Target, an RNA-binding S4 domain-containing protein from Actinomycetes (possibly a single domain of it): MSEIQDVPVRLPVKLGQFLKLSGLVDSGSEASDLIASGDVDVDGELETRRGRQLHGGEIVTVTTDAWEARGRVVDASA

Starting binder, a 120-residue nanobody: EVQLVESGGGLVQPGGSLTLSCAASGFTSSKDFMAWYRQAPGKKRELVAGIFGDGVIYYDDSVKGRFTISRDNAKNSVYLQMNSLRAEDTAVYYCARLIPTDDDDYENVWGQGTLVTVSS

Folding the sequences together gives this model.
Amino acid sequence: MSEIQDVPVRLPVKLGQFLKLSGLVDSGSEASDLIASGDVDVDGELETRRGRQLHGGEIVTVTTDAWEARGRVVDASA
Amino acid sequence: EVQLVESGGGLVQPGGSLTLSCAASGFTSSKDFMAWYRQAPGKKRELVAGIFGDGVIYYDDSVKGRFTISRDNAKNSVYLQMNSLRAEDTAVYYCARLIPTDDDDYENVWGQGTLVTVSS
Repeated sequence: MSEIQDVPVRLPVKLGQFLKLSGLVDSGSEASDLIASGDVDVDGELETRRGRQLHGGEIVTVTTDAWEARGRVVDASA
Repeated sequence: EVQLVESGGGLVQPGGSLTLSCAASGFTSSKDFMAWYRQAPGKKRELVAGIFGDGVIYYDDSVKGRFTISRDNAKNSVYLQMNSLRAEDTAVYYCARLIPTDDDDYENVWGQGTLVTVSS
């Protein structure tokens, strides 16, 4: 089971921005591909829009055939 | 073209210290997010410490009180002072620069990584 990593961001943040800030992806095109492919959920719900806004407390899960990672959206100001 | 070059990695005993350096070439902006990430064997890359464009500093809870991030804008450099090192800090450490774009997004620039091994 993968650990949930706290990822500090300035809020609100879009899902694609979150993935880049988390360090899980190397580029915006990689983030977009994961989201569009259905490999990303937010609080257990599939999300295919990179512009989905996150407001703090959500758990973003990336699940591919090769790996899984989870990040919690946390306010960098707190 | 912006490039990042990390240095300062190496082998150190538990309780030891290291300073990582990250030099950015080309133009940098005070609005960029500059950060250190690490990737331990078998794990995904994770954020260790970062400096946001407005100067807000973040540390992961696992390093808080032990690591210090700093930025020298005159030298286009970011540093990570690592103290009280533990075996679980063993990882490849990456410097990153996330440049805000007009479309509420970021452009990512990554260094090549520098290995830190904490072993007795």

The site centers on target residues K20 and L21, in a helix, and the G23–D26 loop that follows. The binder covers this patch with framework residues Y37, K44, R45 and W110 and with its variable loops CDR1 and CDR3, while CDR2 reaches target P8 and R10. Numbering is sequential along each chain and follows no antibody scheme.

All structures and binding effects are computed estimates, which only experiments could confirm. Each round makes one swap in the template, the best design so far.

## Round 1: N108D

Binder N108, in CDR3, rests against target K20 and D26. For the N108D variant, the predicted strength of binding shrinks. No reliable pose emerges, so repulsion between the new carboxylate and target D26 is only a plausible explanation.

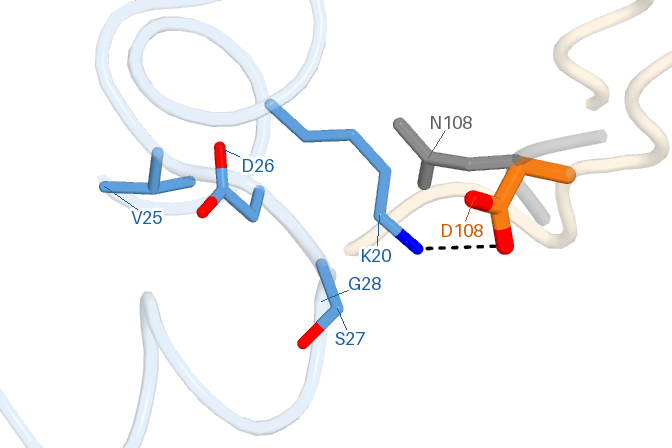
N108D near target K20 and D26, with the old side chain gray, the new one orange and target residues blue. Here and below, any dashes link polar atoms that lie close in one sampled model; a bond that most other predictions lack is treated as absent in the text.

## Round 2: N108S

The same asparagine, beside target K20 and D26, becomes serine. After N108S, the binder is predicted to roughly match the template in affinity. Serine only grazes both residues, which suggests that the asparagine's contacts contribute little.

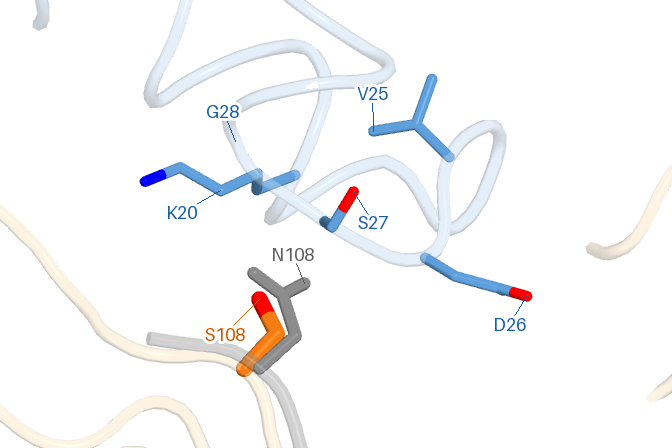
N108S beside target K20 and D26.

## Round 3: N108P

Proline now replaces binder N108 next to target K20 and D26. For N108P, the model expects binding to rise, and the variant becomes the template. Proline lies against target K20 and S27. Elsewhere, binder R45 gains a hydrogen bond to the backbone of target V25, and binder E107 meets target S27. The rigid ring may hold CDR3 in a shape that fits the site.

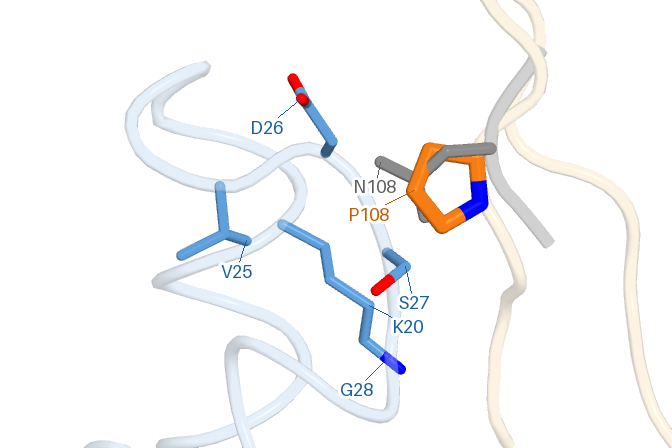
N108P with target K20, D26 and S27.

## Round 4: D54Y

Binder D54, in CDR2, forms a salt bridge with target R10. For the D54Y variant, computed binding strength shrinks sharply. Tyrosine hardly reaches the arginine, and binder F52 also loses contact with it. The charge pair probably anchors this edge of the interface.

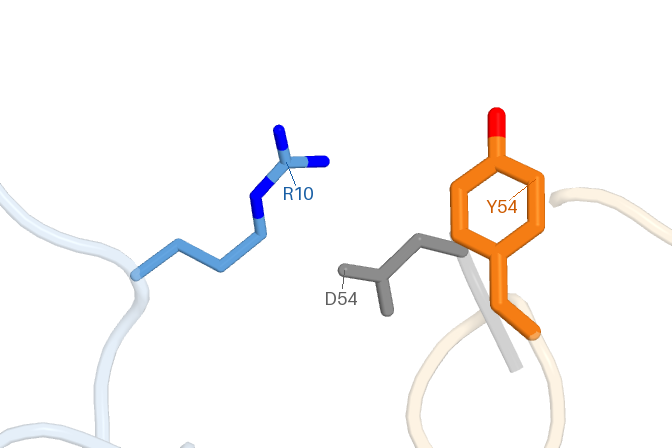
D54Y beside target R10.

## Round 5: I99S

Binder I99, in CDR3, has no lasting contact with the target. After I99S, the binder shows a predicted gain in affinity, and the swap joins the template. The serine's backbone hydrogen-bonds to target Q17, and binder D102 engages target K14, although two other CDR3 residues lose polar contacts. Removing a branched, hydrophobic side chain may let the loop settle differently.

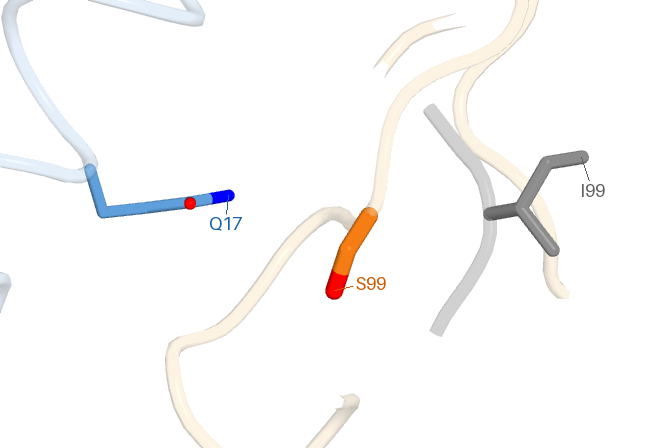
I99S near target Q17, with the old binder laid onto the new pose.

## Round 6: L98Y

Binder L98, in CDR3, sits against target K20 and L21. For L98Y, the model expects binding to hold, and the template keeps leucine. Tyrosine retains both contacts and hydrogen-bonds to the backbone of target K20, but binder S99 and D102 lose their hydrogen bonds. Gains and losses appear to cancel.

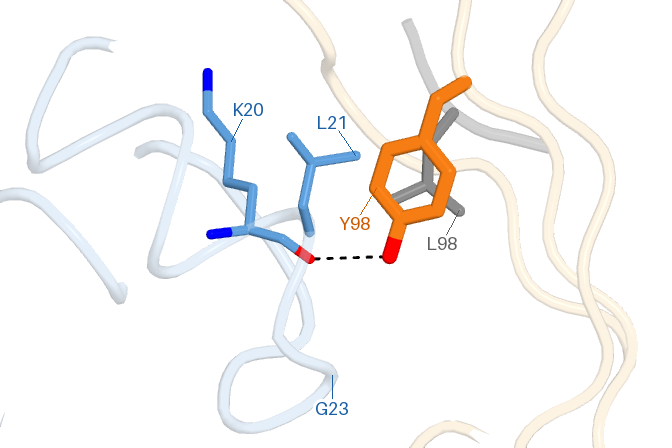
L98Y with target K20, L21 and G23.

## Round 7: E107L

Binder E107, in CDR3, touches target S27 and hydrogen-bonds to the backbone of target G28. For the E107L variant, modelled binding weakens. Leucine finds no stable partner, and binder D102 releases target K14. The likely cause is that a hydrocarbon side chain cannot accept the backbone's hydrogen bond.

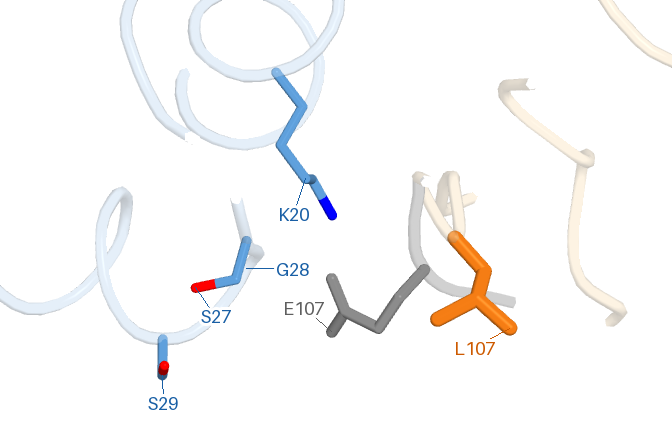
E107L near target S27, G28 and S29.

## Round 8: F33M

Binder F33, in CDR1, leans on target L21. After F33M, the binder is expected to lose affinity relative to the template. Methionine still meets that leucine, so the contacts do not explain the loss. A flat, rigid ring may cover it better than a flexible chain.

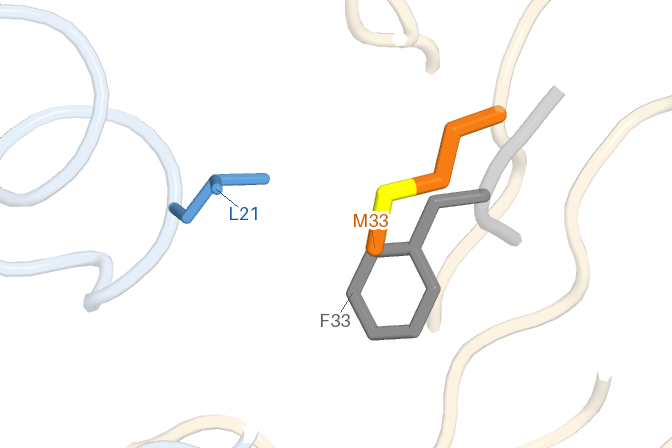
F33M beside target L21.

## Round 9: G53K

Binder G53, in CDR2, makes no consistent contact with the target. For G53K, the model expects binding to fall steeply. Lysine makes none either, and binder D102 loses its hydrogen bond to target K14, which hardly accounts for so large an effect. Glycine may permit a turn that positions binder F52 and D54, or positive charge may be unwelcome in a loop facing target R10.

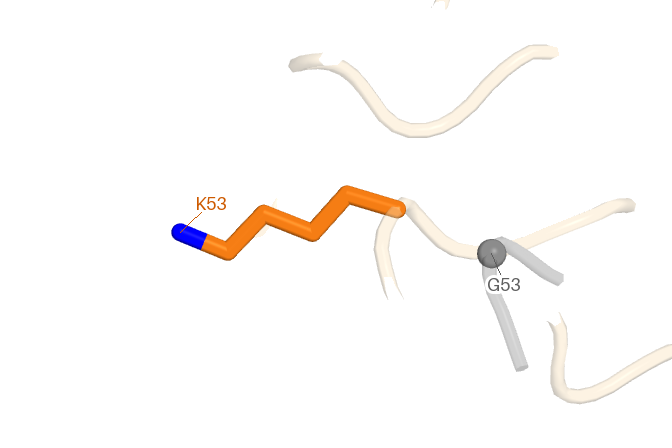
G53K, with no target residue close enough to be drawn.

## Round 10: D102Q

Binder D102, in CDR3, contacts target K14 and hydrogen-bonds to its backbone. For the D102Q variant, the predicted strength of binding persists, and aspartate stays in the template. Glutamine lies against target P12 and V13 instead, apparently an even trade.

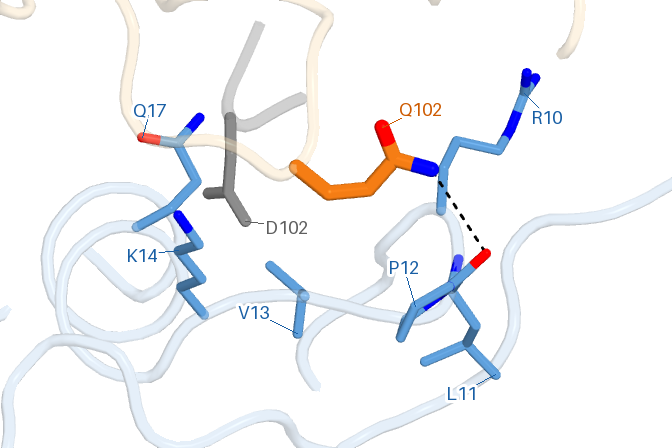
D102Q with target P12, V13 and K14.

## Round 11: P108Y

Binder P108 rests on target K20. After P108Y, the binder shows a large computed loss in affinity. Tyrosine touches target K20 and S27 and hydrogen-bonds to the K20 backbone, but binder S99 and D102 lose their hydrogen bonds, and binder K44 leaves target L24. Added bulk and the loss of proline's constraint probably disturb the wider fit.

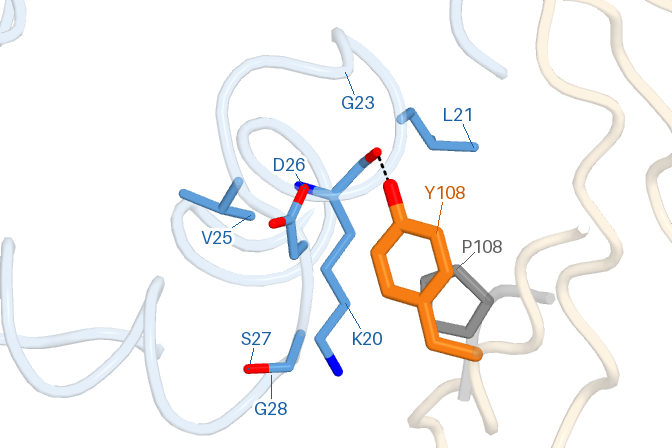
P108Y among target K20, D26 and S27.

## Round 12: Y58W

In the template, CDR2 residue Y58 lies on target P8 and hydrogen-bonds to the backbone of target D6. For Y58W, the model expects binding to rise, and the swap is carried forward. Tryptophan gives up the hydrogen bond but presses against both residues. Its broader ring plausibly buries more of this target strand.

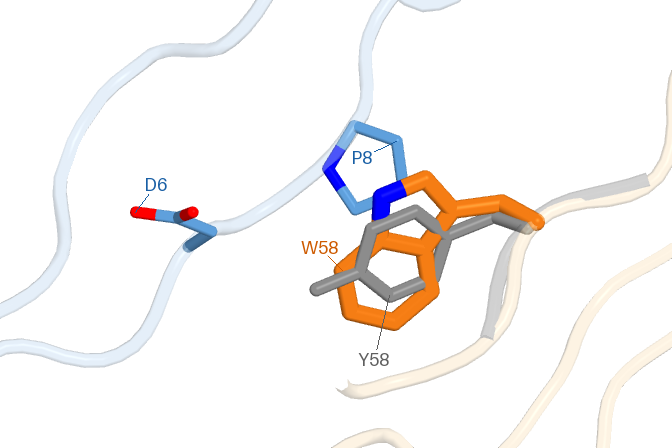
Y58W beside target D6 and P8.

## Round 13: P108K

Binder P108, still against target K20, becomes lysine. For the P108K variant, predicted binding strength shrinks greatly. Lysine hydrogen-bonds to the backbone of target K20, but the binder shifts, and its framework residues Y37, K44 and R45 lose contacts with target L21, L24 and G23, respectively. As with tyrosine, a large side chain seems to win a local bond at the expense of the surrounding interface.

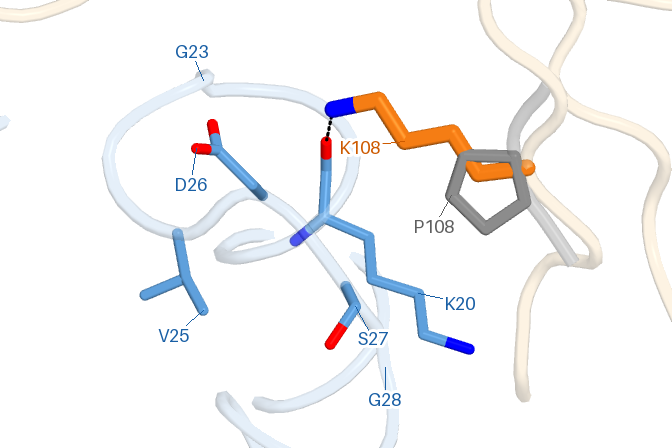
P108K among target K20, G23 and D26.

## Round 14: E107Q

Glutamine replaces binder E107, which meets target S27 and the backbone of G28. After E107Q, expected affinity is about level with the template, which keeps glutamate. Glutamine preserves the hydrogen bond to target G28. Together with the leucine result, this suggests that the bond matters more than the negative charge.

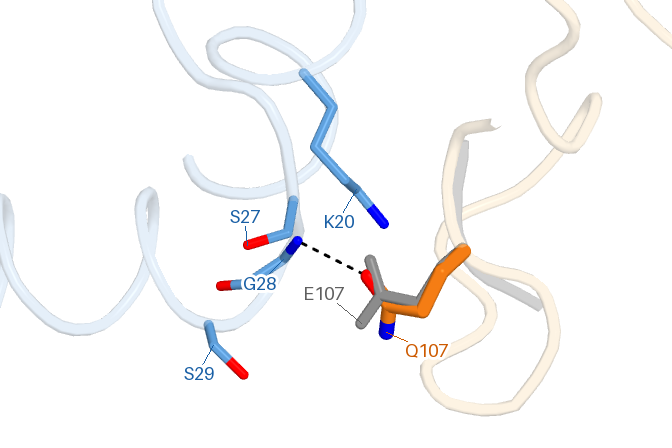
E107Q near target S27 and G28.

## Round 15: F33Y

Binder F33, on target L21, gains a hydroxyl group. For F33Y, the model expects binding to hold, and the template is unchanged. Tyrosine makes the same contact, consistent with a preference for an aromatic ring that methionine cannot satisfy.

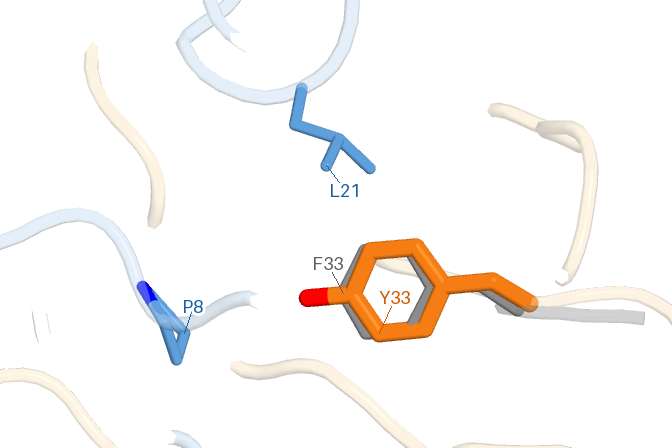
F33Y with target P8 and L21.

## Round 16: F52M

Binder F52, in CDR2, spans target P8, R10 and A76. For the F52M variant, the computed strength of binding declines. Methionine reaches only target R10, so the ring's breadth is probably needed to touch all three at once.

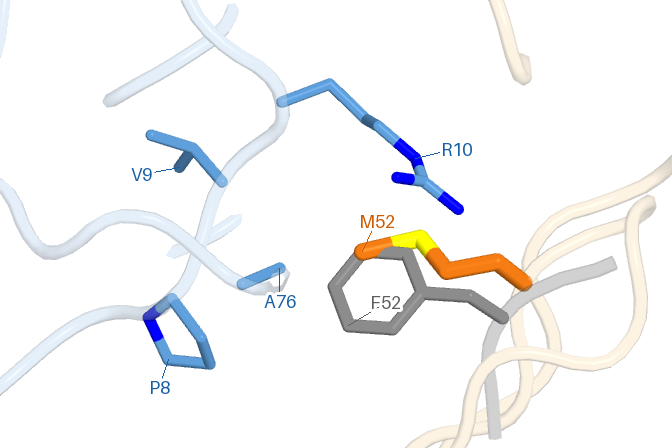
F52M among target P8, R10 and A76.

## Round 17: S99Q

Binder S99 hydrogen-bonds through its backbone to target Q17. After S99Q, the binder is predicted to stay on a par with the template, and serine is retained. Glutamine keeps the backbone bond. Since both polar residues serve, isoleucine's drawback is more likely its branching or hydrophobicity than its size.

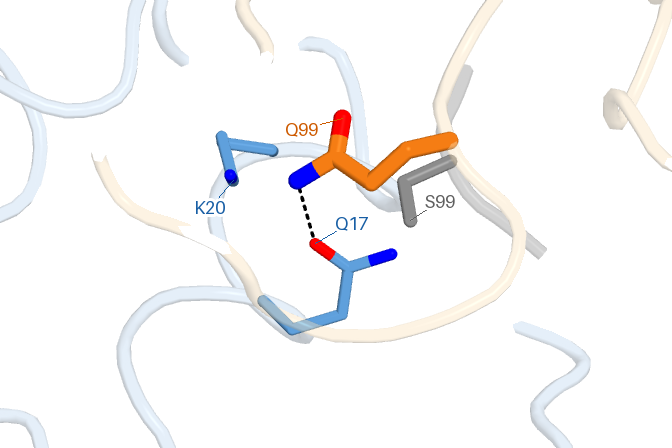
S99Q near target Q17 and K20.

## The final design and what the predictions favor

The best design carries Y58W, I99S and N108P: EVQLVESGGGLVQPGGSLTLSCAASGFTSSKDFMAWYRQAPGKKRELVAGIFGDGVIWYDDSVKGRFTISRDNAKNSVYLQMNSLRAEDTAVYYCARLSPTDDDDYEPVWGQGTLVTVSS

It is predicted to bind far better than the starting nanobody, and its interface is modelled with confidence.

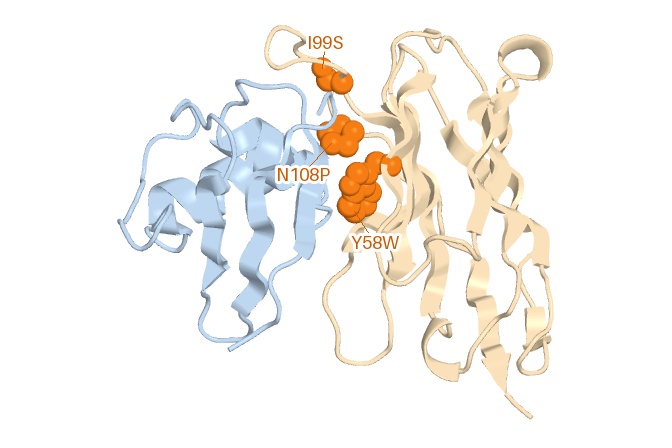
The whole final complex, with the target pale blue, the binder pale orange and the side chains that differ from the start as orange spheres.

In the modelled complex, binder Y37, K44, R45 and W110 grip the target from L21 to D26, through packing, hydrogen bonds to its backbone and a salt bridge to D26. These positions are not varied, so their importance is inferred from contacts alone. Around them, the predictions favor aromatic side chains on the binder: phenylalanine or tyrosine at 33 against target L21, and phenylalanine at 52 and tryptophan at 58 around target P8. They also favor aspartate at 54 to pair with target R10, with glycine kept at 53.

In CDR3, the predictions favor proline at 108 against target K20, a hydrogen-bond acceptor such as glutamate or glutamine at 107 for the backbone of target G28, and a polar residue at 99. The binder tolerates tyrosine at 98 and glutamine at 102 without clear benefit.

The predictions disfavor methionine in place of the rings at binder positions 33 and 52, leucine at 107 and aspartate at 108. The heaviest predicted penalties come from tyrosine at 54, lysine at 53, and large side chains at 108, where a new hydrogen bond does not appear to repay the contacts lost elsewhere.